Engineer: The target is a DUF4406 domain-containing protein: MKKAMLSQPMAGKTDEEIVATREKAIKVLEEKGYEVVNTLFTDEWYSTDAMKERGVVQIPLCFLAKSLENMSLCHAAYFCKGWENARGCKIEHDAAVAYGLDIIYEEA

The starting antibody Fv is: VH: QVQLQQWGAGLLKPSETLSLTCAVYGGSDSNYLDSWIRQPPGKGLEWIGEIVYFPNRKYNPSLKSRVTMSVDTSKNQFSLKVSSVTAADTAVYFCARDDFRNIEDEVWGKGTTVTVSS VL: QSVLTQPPSASGTPGQRVSISCSGSSSNIGRRKVWWYQQLPGTAPKLLIFLSNQRPSGVPDRFSGSKSGTSASLAISGLRSEDEADYYCAAFDTSLNASVFGTGTKVTVL

Modelled complex:
């Protein structure tokens, strides 16, 4: 089964908005036949102490690096509405285009 | 200098939902993690959970089924909910922020006393 | 059973050295760094030691931390009356995927 990653803006959003956007995107991707790669990084490597021990200073960049690694497993990337105004999403989009992933955009 | 102010309902009946909020003033906007810790009367500290970069969460396994943490970045606030409370949830609840650009610069709120009546 | 065990109390007279142990396991102190917190009566905890043996700015050098194997230790040299407080170790536990505080030690200055 082909895999897809999800790119969604999070700045200025409530948890309920983020979850709702994620669930909607996952449903669309599953209907298209994709397995969605998890973008919530809660394992011990991303605990507060583990990041501090390895000297992480730029937390958003640390998580973006994991997202880009996950992108390497994927045939497609799905971009939620507003992605073009979110720093992390723009970088993920540039990577997806440059390395030839199938690009899927959330429709209105 | 970073300061944390916390608030929420202090007196609850059994089975209600505890809801606490922590507001952050000052500091940076992106290179930190937020957590909740509680301390029952006369007892030690118990870690409840942390927000592991938006919106990832990590919770104490013993509390995980009843705990939800959330963040509102537009208000620089983060929140804790504990459902189905009992007398065992009576405690002082602290919020805390860890700043990764200055690892020694961990800040705690002053605490909110929560009492669950019998 | 507590994951990080500390003695319930420790005491000394002014000027003495007091040590507080924090006993853990290979899933926590054996693999991860230890944090220590001081809690003065009626106040929120304050970070005292980070990364097992580092002091934040403003913490006197008479406070020191160390770890060996699955145990950690906080030492207070030159004990003063203002050191009377509760002290907690903390570490991440990889088996629980969670941070854990020690059971706490009340230090009394006699």
């Amino acid at each position: 089964m082909k895999k897809a990653m999800l790119s969604q803006p999070m700045a200025g959003k409530t948890d309920e908005e983020i979850v709702a956007t994620r669930e909607k995107a996952i449903k669309v991707l599953e209907e298209k036949g994709y397995e969605v790669v998890n973008t919530l990084f809660t394992d011990e490597w991303y605990s507060t102490d583990a990041m501090k021990e390895r000297g992480v200073v730029q937390i958003p960049l640390c998580f973006l690096a994991k997202s880009l690694e996950n992108m390497s497993l994927c045939h497609a990337a799905y971009f939620c509405k507003g992605w073009e105004n979110a720093r992390g999403c723009k970088i993920e989009h540039d990577a997806a285009v440059a390395y030839g992933l199938d690009i899927i955009y959330e429709e209105a | 200098q970073v300061q944390l102010q916390q608030w929420g309902a202090g007196l609850l009946k059994p089975s209600e939902t505890l809801s606490l909020t922590c507001a952050v003033y000052g500091g940076s906007d992106s290179n930190y993690l937020d957590s909740w810790i509680r301390q029952p009367p006369g007892k030690g500290l118990e870690w409840i959970g942390e927000i592991v970069y938006f919106p990832n969460r990590k919770y104490n396994p013993s509390l995980k089924s009843r705990v939800t943490m959330s963040v509102d970045t537009s208000k620089n606030q983060f929140s804790l909910k504990v459902s189905s409370v009992t007398a065992a949830d009576t405690a002082v609840y602290f919020c805390a922020r860890d700043d990764f650009r200055n690892i020694e610069d961990e800040v705690w709120g002053k605490g909110t006393t929560v009492t669950v009546s019998s | 059973q507590s994951v990080l065990t500390q003695p319930p109390s420790a005491s000394g007279t002014p000027g003495q050295r007091v040590s507080i142990s924090c006993s853990g396991s290979s899933s926590n102190i054996g693999r991860r760094k230890v944090w220590w917190y001081q809690q003065l009566p009626g106040t929120a905890p304050k970070l005292l030691i980070f990364l097992s043996n580092q002091r934040p700015s403003g913490v006197p050098d008479r406070f020191s931390g160390s770890k060996s194997g699955t145990s950690a230790s906080l030492a207070i040299s030159g004990l003063r009356s203002e050191d009377e407080a509760d002290y907690y170790c903390a570490a991440f536990d990889t088996s629980l995927n969670a941070s854990v505080f020690g059971t706490g030690t009340k230090v009394t200055v006699l």

Analyst: All structures and effects discussed here are a structural model's predictions, plausible but unmeasured.

Engineer: Numbering runs sequentially along each chain, with H: and L: marking the binder's heavy and light chains and target residues unprefixed. What does H:Lys58→Asn do?

Analyst: The lysine hydrogen-bonds to the backbone of Thr42 and Asp43 and rests against Ser47. Predicted binding is about the same, so the start remains the baseline. Asparagine only grazes Thr42 and Ser47, suggesting that lysine's bonds add little net benefit.

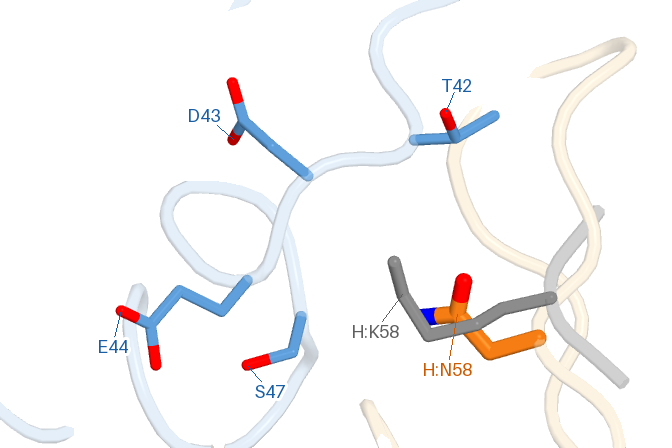
H:Lys58→Asn near Thr42, Asp43 and Ser47, with the old side chain gray, the new one orange and target residues blue. Dashes in these pictures mark polar contacts in a single prediction; only those that persist from model to model count as bonds in the text.

Engineer: What about H:Asn31→Phe + H:Leu33→Ala?

Analyst: The asparagine hydrogen-bonds to Gln58 and the Ile59 backbone, while the leucine touches Thr48. The pair comes out level in the prediction and is dropped. Phenylalanine meets Pro60 and alanine hardly reaches Thr48, so new packing may offset lost contacts.

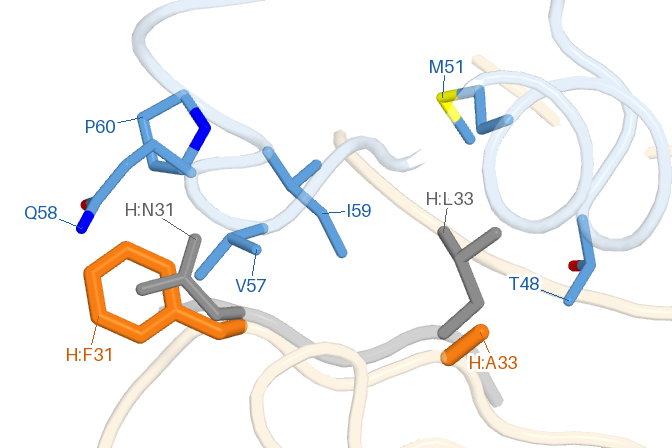
H:Asn31→Phe + H:Leu33→Ala with Thr48, Gln58, Ile59 and Pro60.

Engineer: And H:Tyr32→Lys?

Analyst: The tyrosine only brushes Ile59. The modelled interaction hardly changes, and the baseline stands. Lysine is similarly peripheral, which probably explains the tolerance despite some shifting contacts elsewhere.

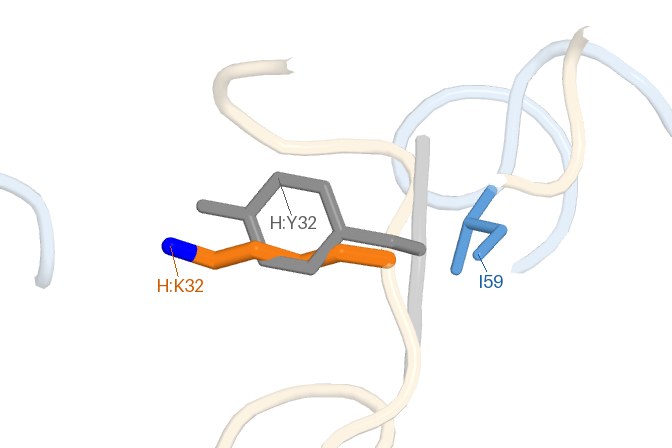
H:Tyr32→Lys beside Ile59.

Engineer: How does H:Phe100→Asp fare?

Analyst: This CDR-H3 ring sits against Thr48, Met51, Lys52 and Ile59. Predicted binding is far weaker, so phenylalanine stays. The design cannot be placed reliably on the target, leaving its contacts unknown. A small, charged side chain probably suits this largely nonpolar patch poorly.

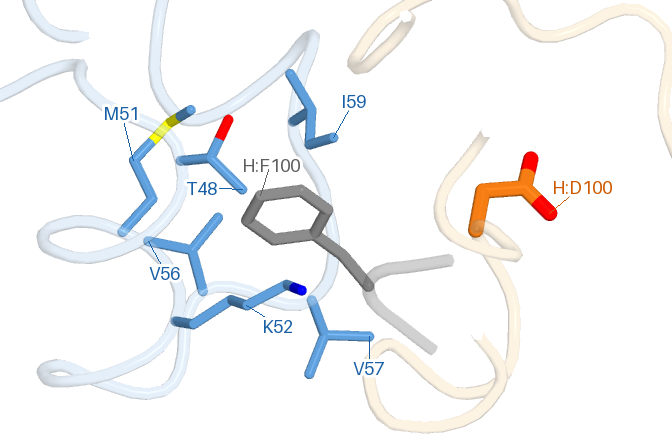
H:Phe100→Asp overlaid on the earlier design's pose, with Thr48, Met51, Lys52 and Ile59.

Engineer: What happens with H:Asn31→Phe + H:Asp98→His?

Analyst: The asparagine bonds to Gln58 and Ile59, and the aspartate forms a salt bridge with Lys52. This design comes out behind in the prediction and is set aside. Phenylalanine lies against Ile59 and Pro60, while histidine touches Lys52 without pairing charges. The lost bridge is a plausible cause, though neither swap is tested alone.

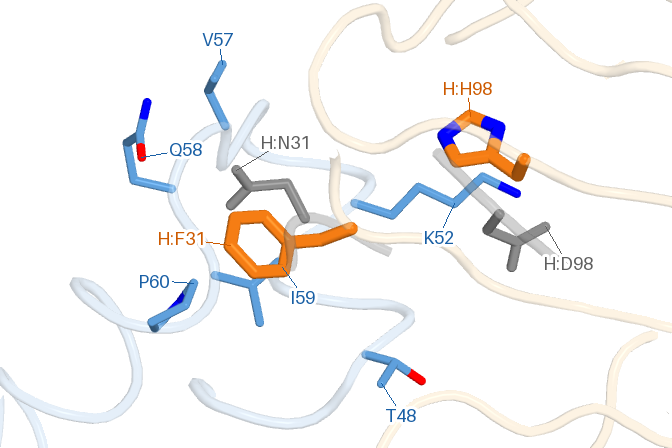
H:Asn31→Phe + H:Asp98→His with Lys52, Gln58, Ile59 and Pro60.

Engineer: What about H:Lys58→Arg?

Analyst: The lysine contacts Ser47 and the backbone of Thr42 and Asp43. Predicted affinity increases, making this the baseline. Arginine keeps those contacts, leans on Thr42 and adds a hydrogen bond to the Tyr46 backbone. Its broad guanidinium group may span this loop better than lysine or asparagine can.

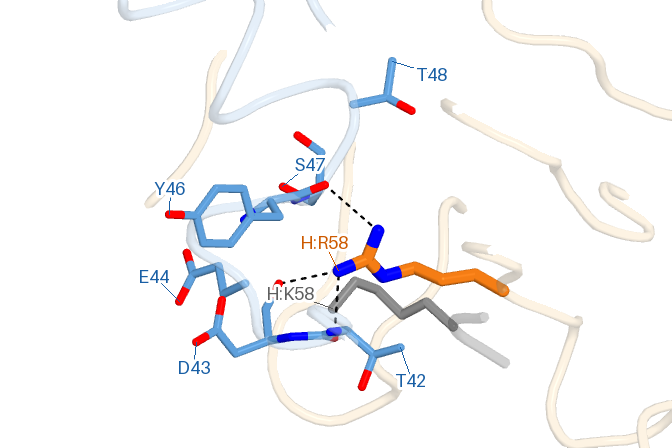
H:Lys58→Arg with Thr42, Asp43, Tyr46 and Ser47.

Engineer: And H:Ser30→Leu?

Analyst: The serine makes only glancing contact with Ile59 and Pro60. The swap is computed to be roughly neutral and is not kept. Leucine settles against Pro60, but that nonpolar contact alone apparently adds little.

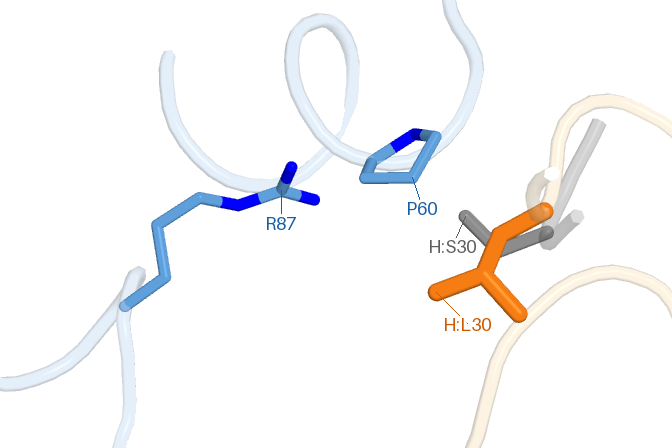
H:Ser30→Leu near Pro60 and Arg87.

Engineer: What does H:Phe54→Val do?

Analyst: In the baseline, this CDR-H2 ring touches Met10, Lys13 and Ile18. Predicted binding holds about steady, and phenylalanine remains. Valine merely skims Met10, so the contacts do not explain why the loss costs so little.

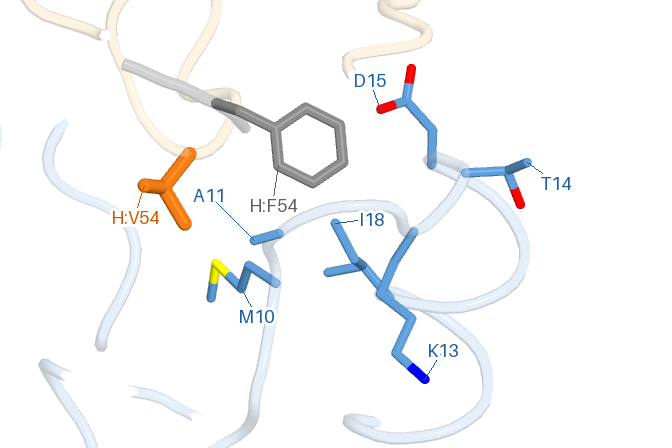
H:Phe54→Val with Met10, Lys13 and Ile18.

Engineer: How about H:Arg57→Ser?

Analyst: The arginine forms a salt bridge with Asp15. Predicted affinity is essentially unchanged, so the baseline holds. Serine makes no lasting target contact, suggesting the bridge is dispensable, perhaps because water competes for both charges.

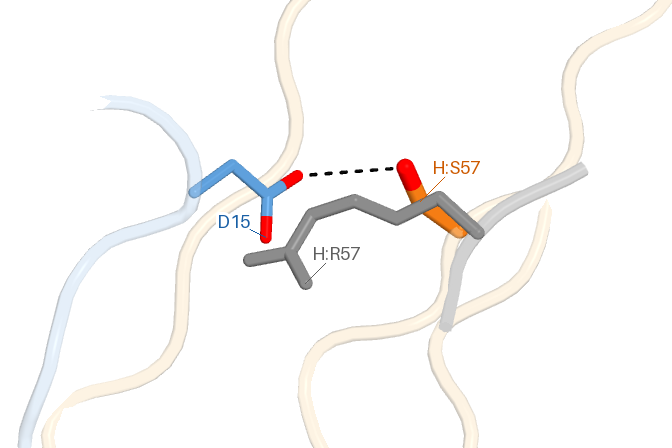
H:Arg57→Ser beside Asp15.

Engineer: And H:Ser30→Glu + H:Arg57→Lys?

Analyst: The serine grazes Ile59 and Pro60, and the arginine pairs with Asp15. The modelled interaction gets stronger, and both swaps enter the baseline. Glutamate touches Pro60 and forms a salt bridge with Arg87, while lysine preserves the Asp15 bridge. The added charge pair may be responsible, but this design cannot separate the swaps.

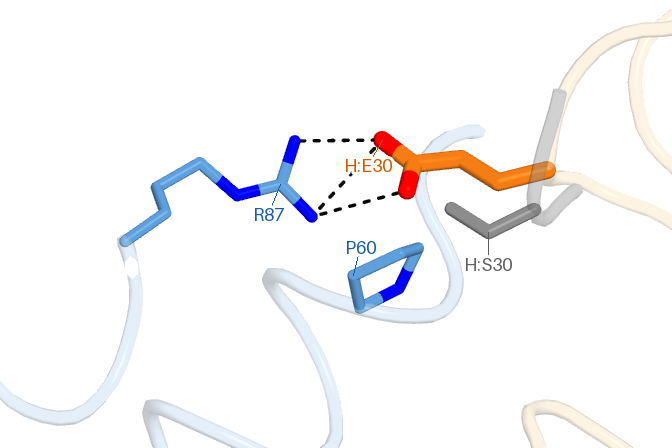
H:Ser30→Glu with Pro60 and Arg87.

Engineer: What happens with L:Asn97→Asp?

Analyst: This CDR-L3 asparagine hydrogen-bonds to the Thr42 backbone. The swap is computed to be unfavorable and is dropped. Aspartate loses the bond and scarcely reaches Thr42 and Glu44. It probably suffers from lacking the amide's hydrogen-bond donor and from bringing negative charge to an acidic loop.

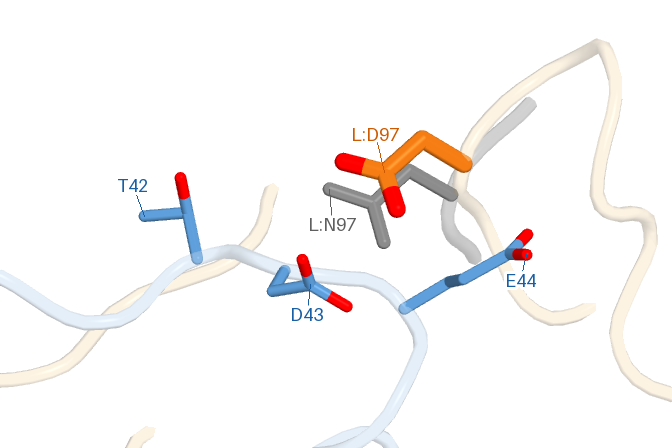
L:Asn97→Asp with Thr42, Asp43 and Glu44.

Engineer: What about H:Glu30→Ser?

Analyst: The glutamate contacts Pro60 and pairs with Arg87. Predicted affinity decreases, so glutamate stays. Serine loses the bridge and only brushes Ile59 and Pro60. With H:Lys57 still present, this isolates the glutamate's contribution. Since leucine also reaches Pro60 without benefit, charge is the likely reason.

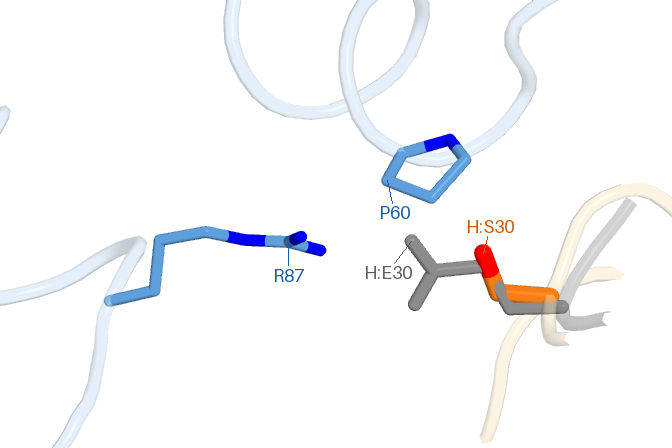
H:Glu30→Ser with Pro60 and Arg87.

Engineer: How does H:Leu33→Thr fare?

Analyst: The leucine rests against Thr48. This design comes out ahead in the prediction and becomes the baseline. Threonine hydrogen-bonds to Thr48, whose backbone also gains a bond from H:Glu50, while H:Asp98 comes into contact with the same residue. A small hydroxyl-bearing side chain seems to complete a polar network as leucine and alanine cannot.

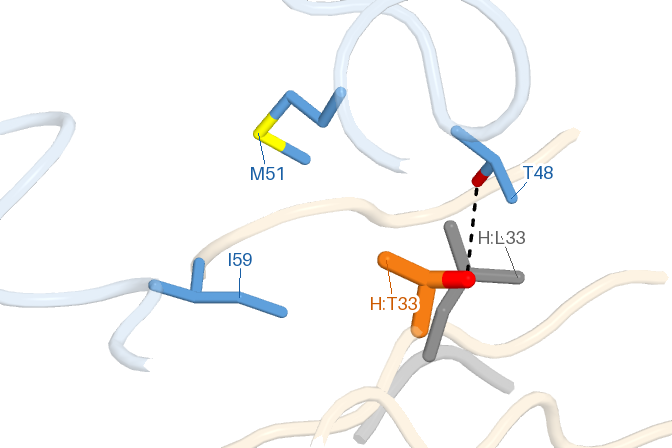
H:Leu33→Thr with Thr48, Met51 and Ile59.

Engineer: And H:Ile103→Leu + L:Phe92→Leu?

Analyst: The isoleucine touches Lys52. The phenylalanine lies along Glu44, Ser47 and Asp49, bonding to Asp49 through its own backbone. Predicted binding is similar, and neither swap is kept. Both leucines preserve the packing, which may suffice, although that bond, two from H:Arg58 and a salt bridge to Glu44 disappear.

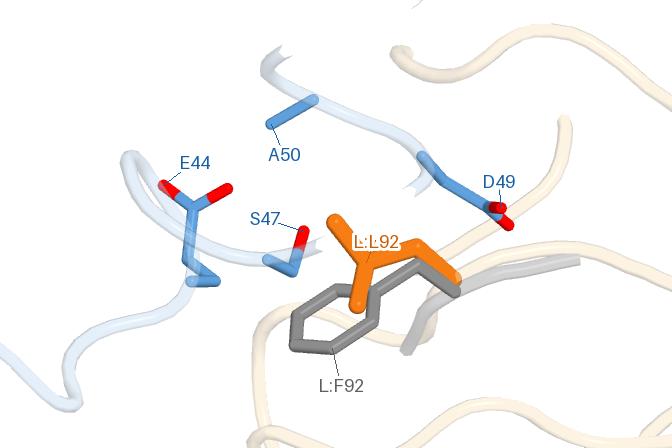
L:Phe92→Leu with Glu44, Ser47 and Asp49.

Engineer: What does H:Asn56→Ser do?

Analyst: The asparagine hydrogen-bonds to the Phe41 backbone and touches Phe63. The modelled interaction is about as strong, leaving the baseline in place. Serine makes both contacts too, so either small polar residue appears adequate.

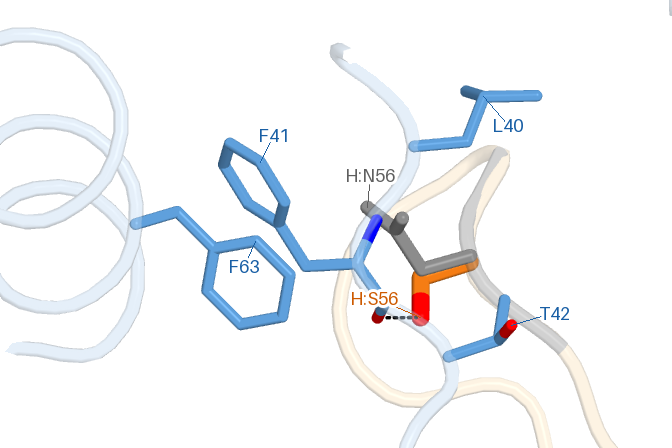
H:Asn56→Ser with Phe41 and Phe63.

Engineer: Which design is best overall?

Analyst: It carries H:Ser30→Glu + H:Leu33→Thr + H:Arg57→Lys + H:Lys58→Arg. Its predicted binding is far stronger than the start's, and its interface is confidently modelled. Its sequence is: VH: QVQLQQWGAGLLKPSETLSLTCAVYGGSDENYTDSWIRQPPGKGLEWIGEIVYFPNKRYNPSLKSRVTMSVDTSKNQFSLKVSSVTAADTAVYFCARDDFRNIEDEVWGKGTTVTVSS VL: QSVLTQPPSASGTPGQRVSISCSGSSSNIGRRKVWWYQQLPGTAPKLLIFLSNQRPSGVPDRFSGSKSGTSASLAISGLRSEDEADYYCAAFDTSLNASVFGTGTKVTVL

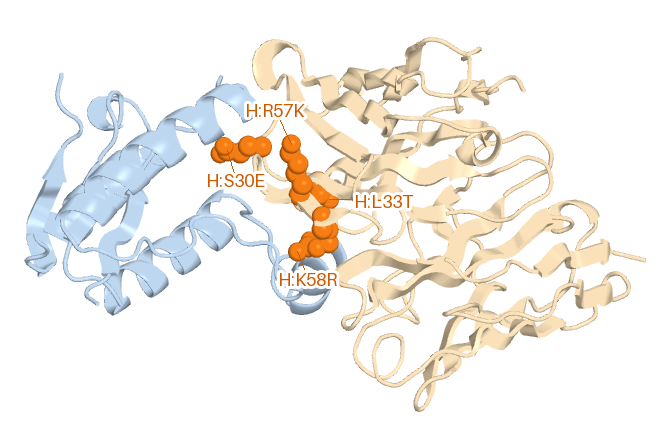
The final complex, with the target pale blue, the binder pale orange and side chains differing from the start as orange spheres.

Engineer: What does this target want from a binder?

Analyst: The predictions favor a hydrophobic anchor supported by well-matched polar contacts. H:Phe100 supplies the large nonpolar side chain against Met51 and Ile59. Around it, they favor acidic H:Glu30 facing Arg87, small polar H:Thr33 bonding to Thr48, and the hydrogen-bond donors H:Arg58 and L:Asn97 along the backbone near Thr42. H:Asp98 opposite Lys52 is probably worth keeping, though that evidence comes from a paired swap.

Heavy-chain positions 32, 54, 56 and 57 tolerate the replacements tried, and added hydrophobic contact at Pro60 brings no evident predicted gain. The clearest things to avoid are aspartate in place of L:Asn97 and, above all, in place of H:Phe100.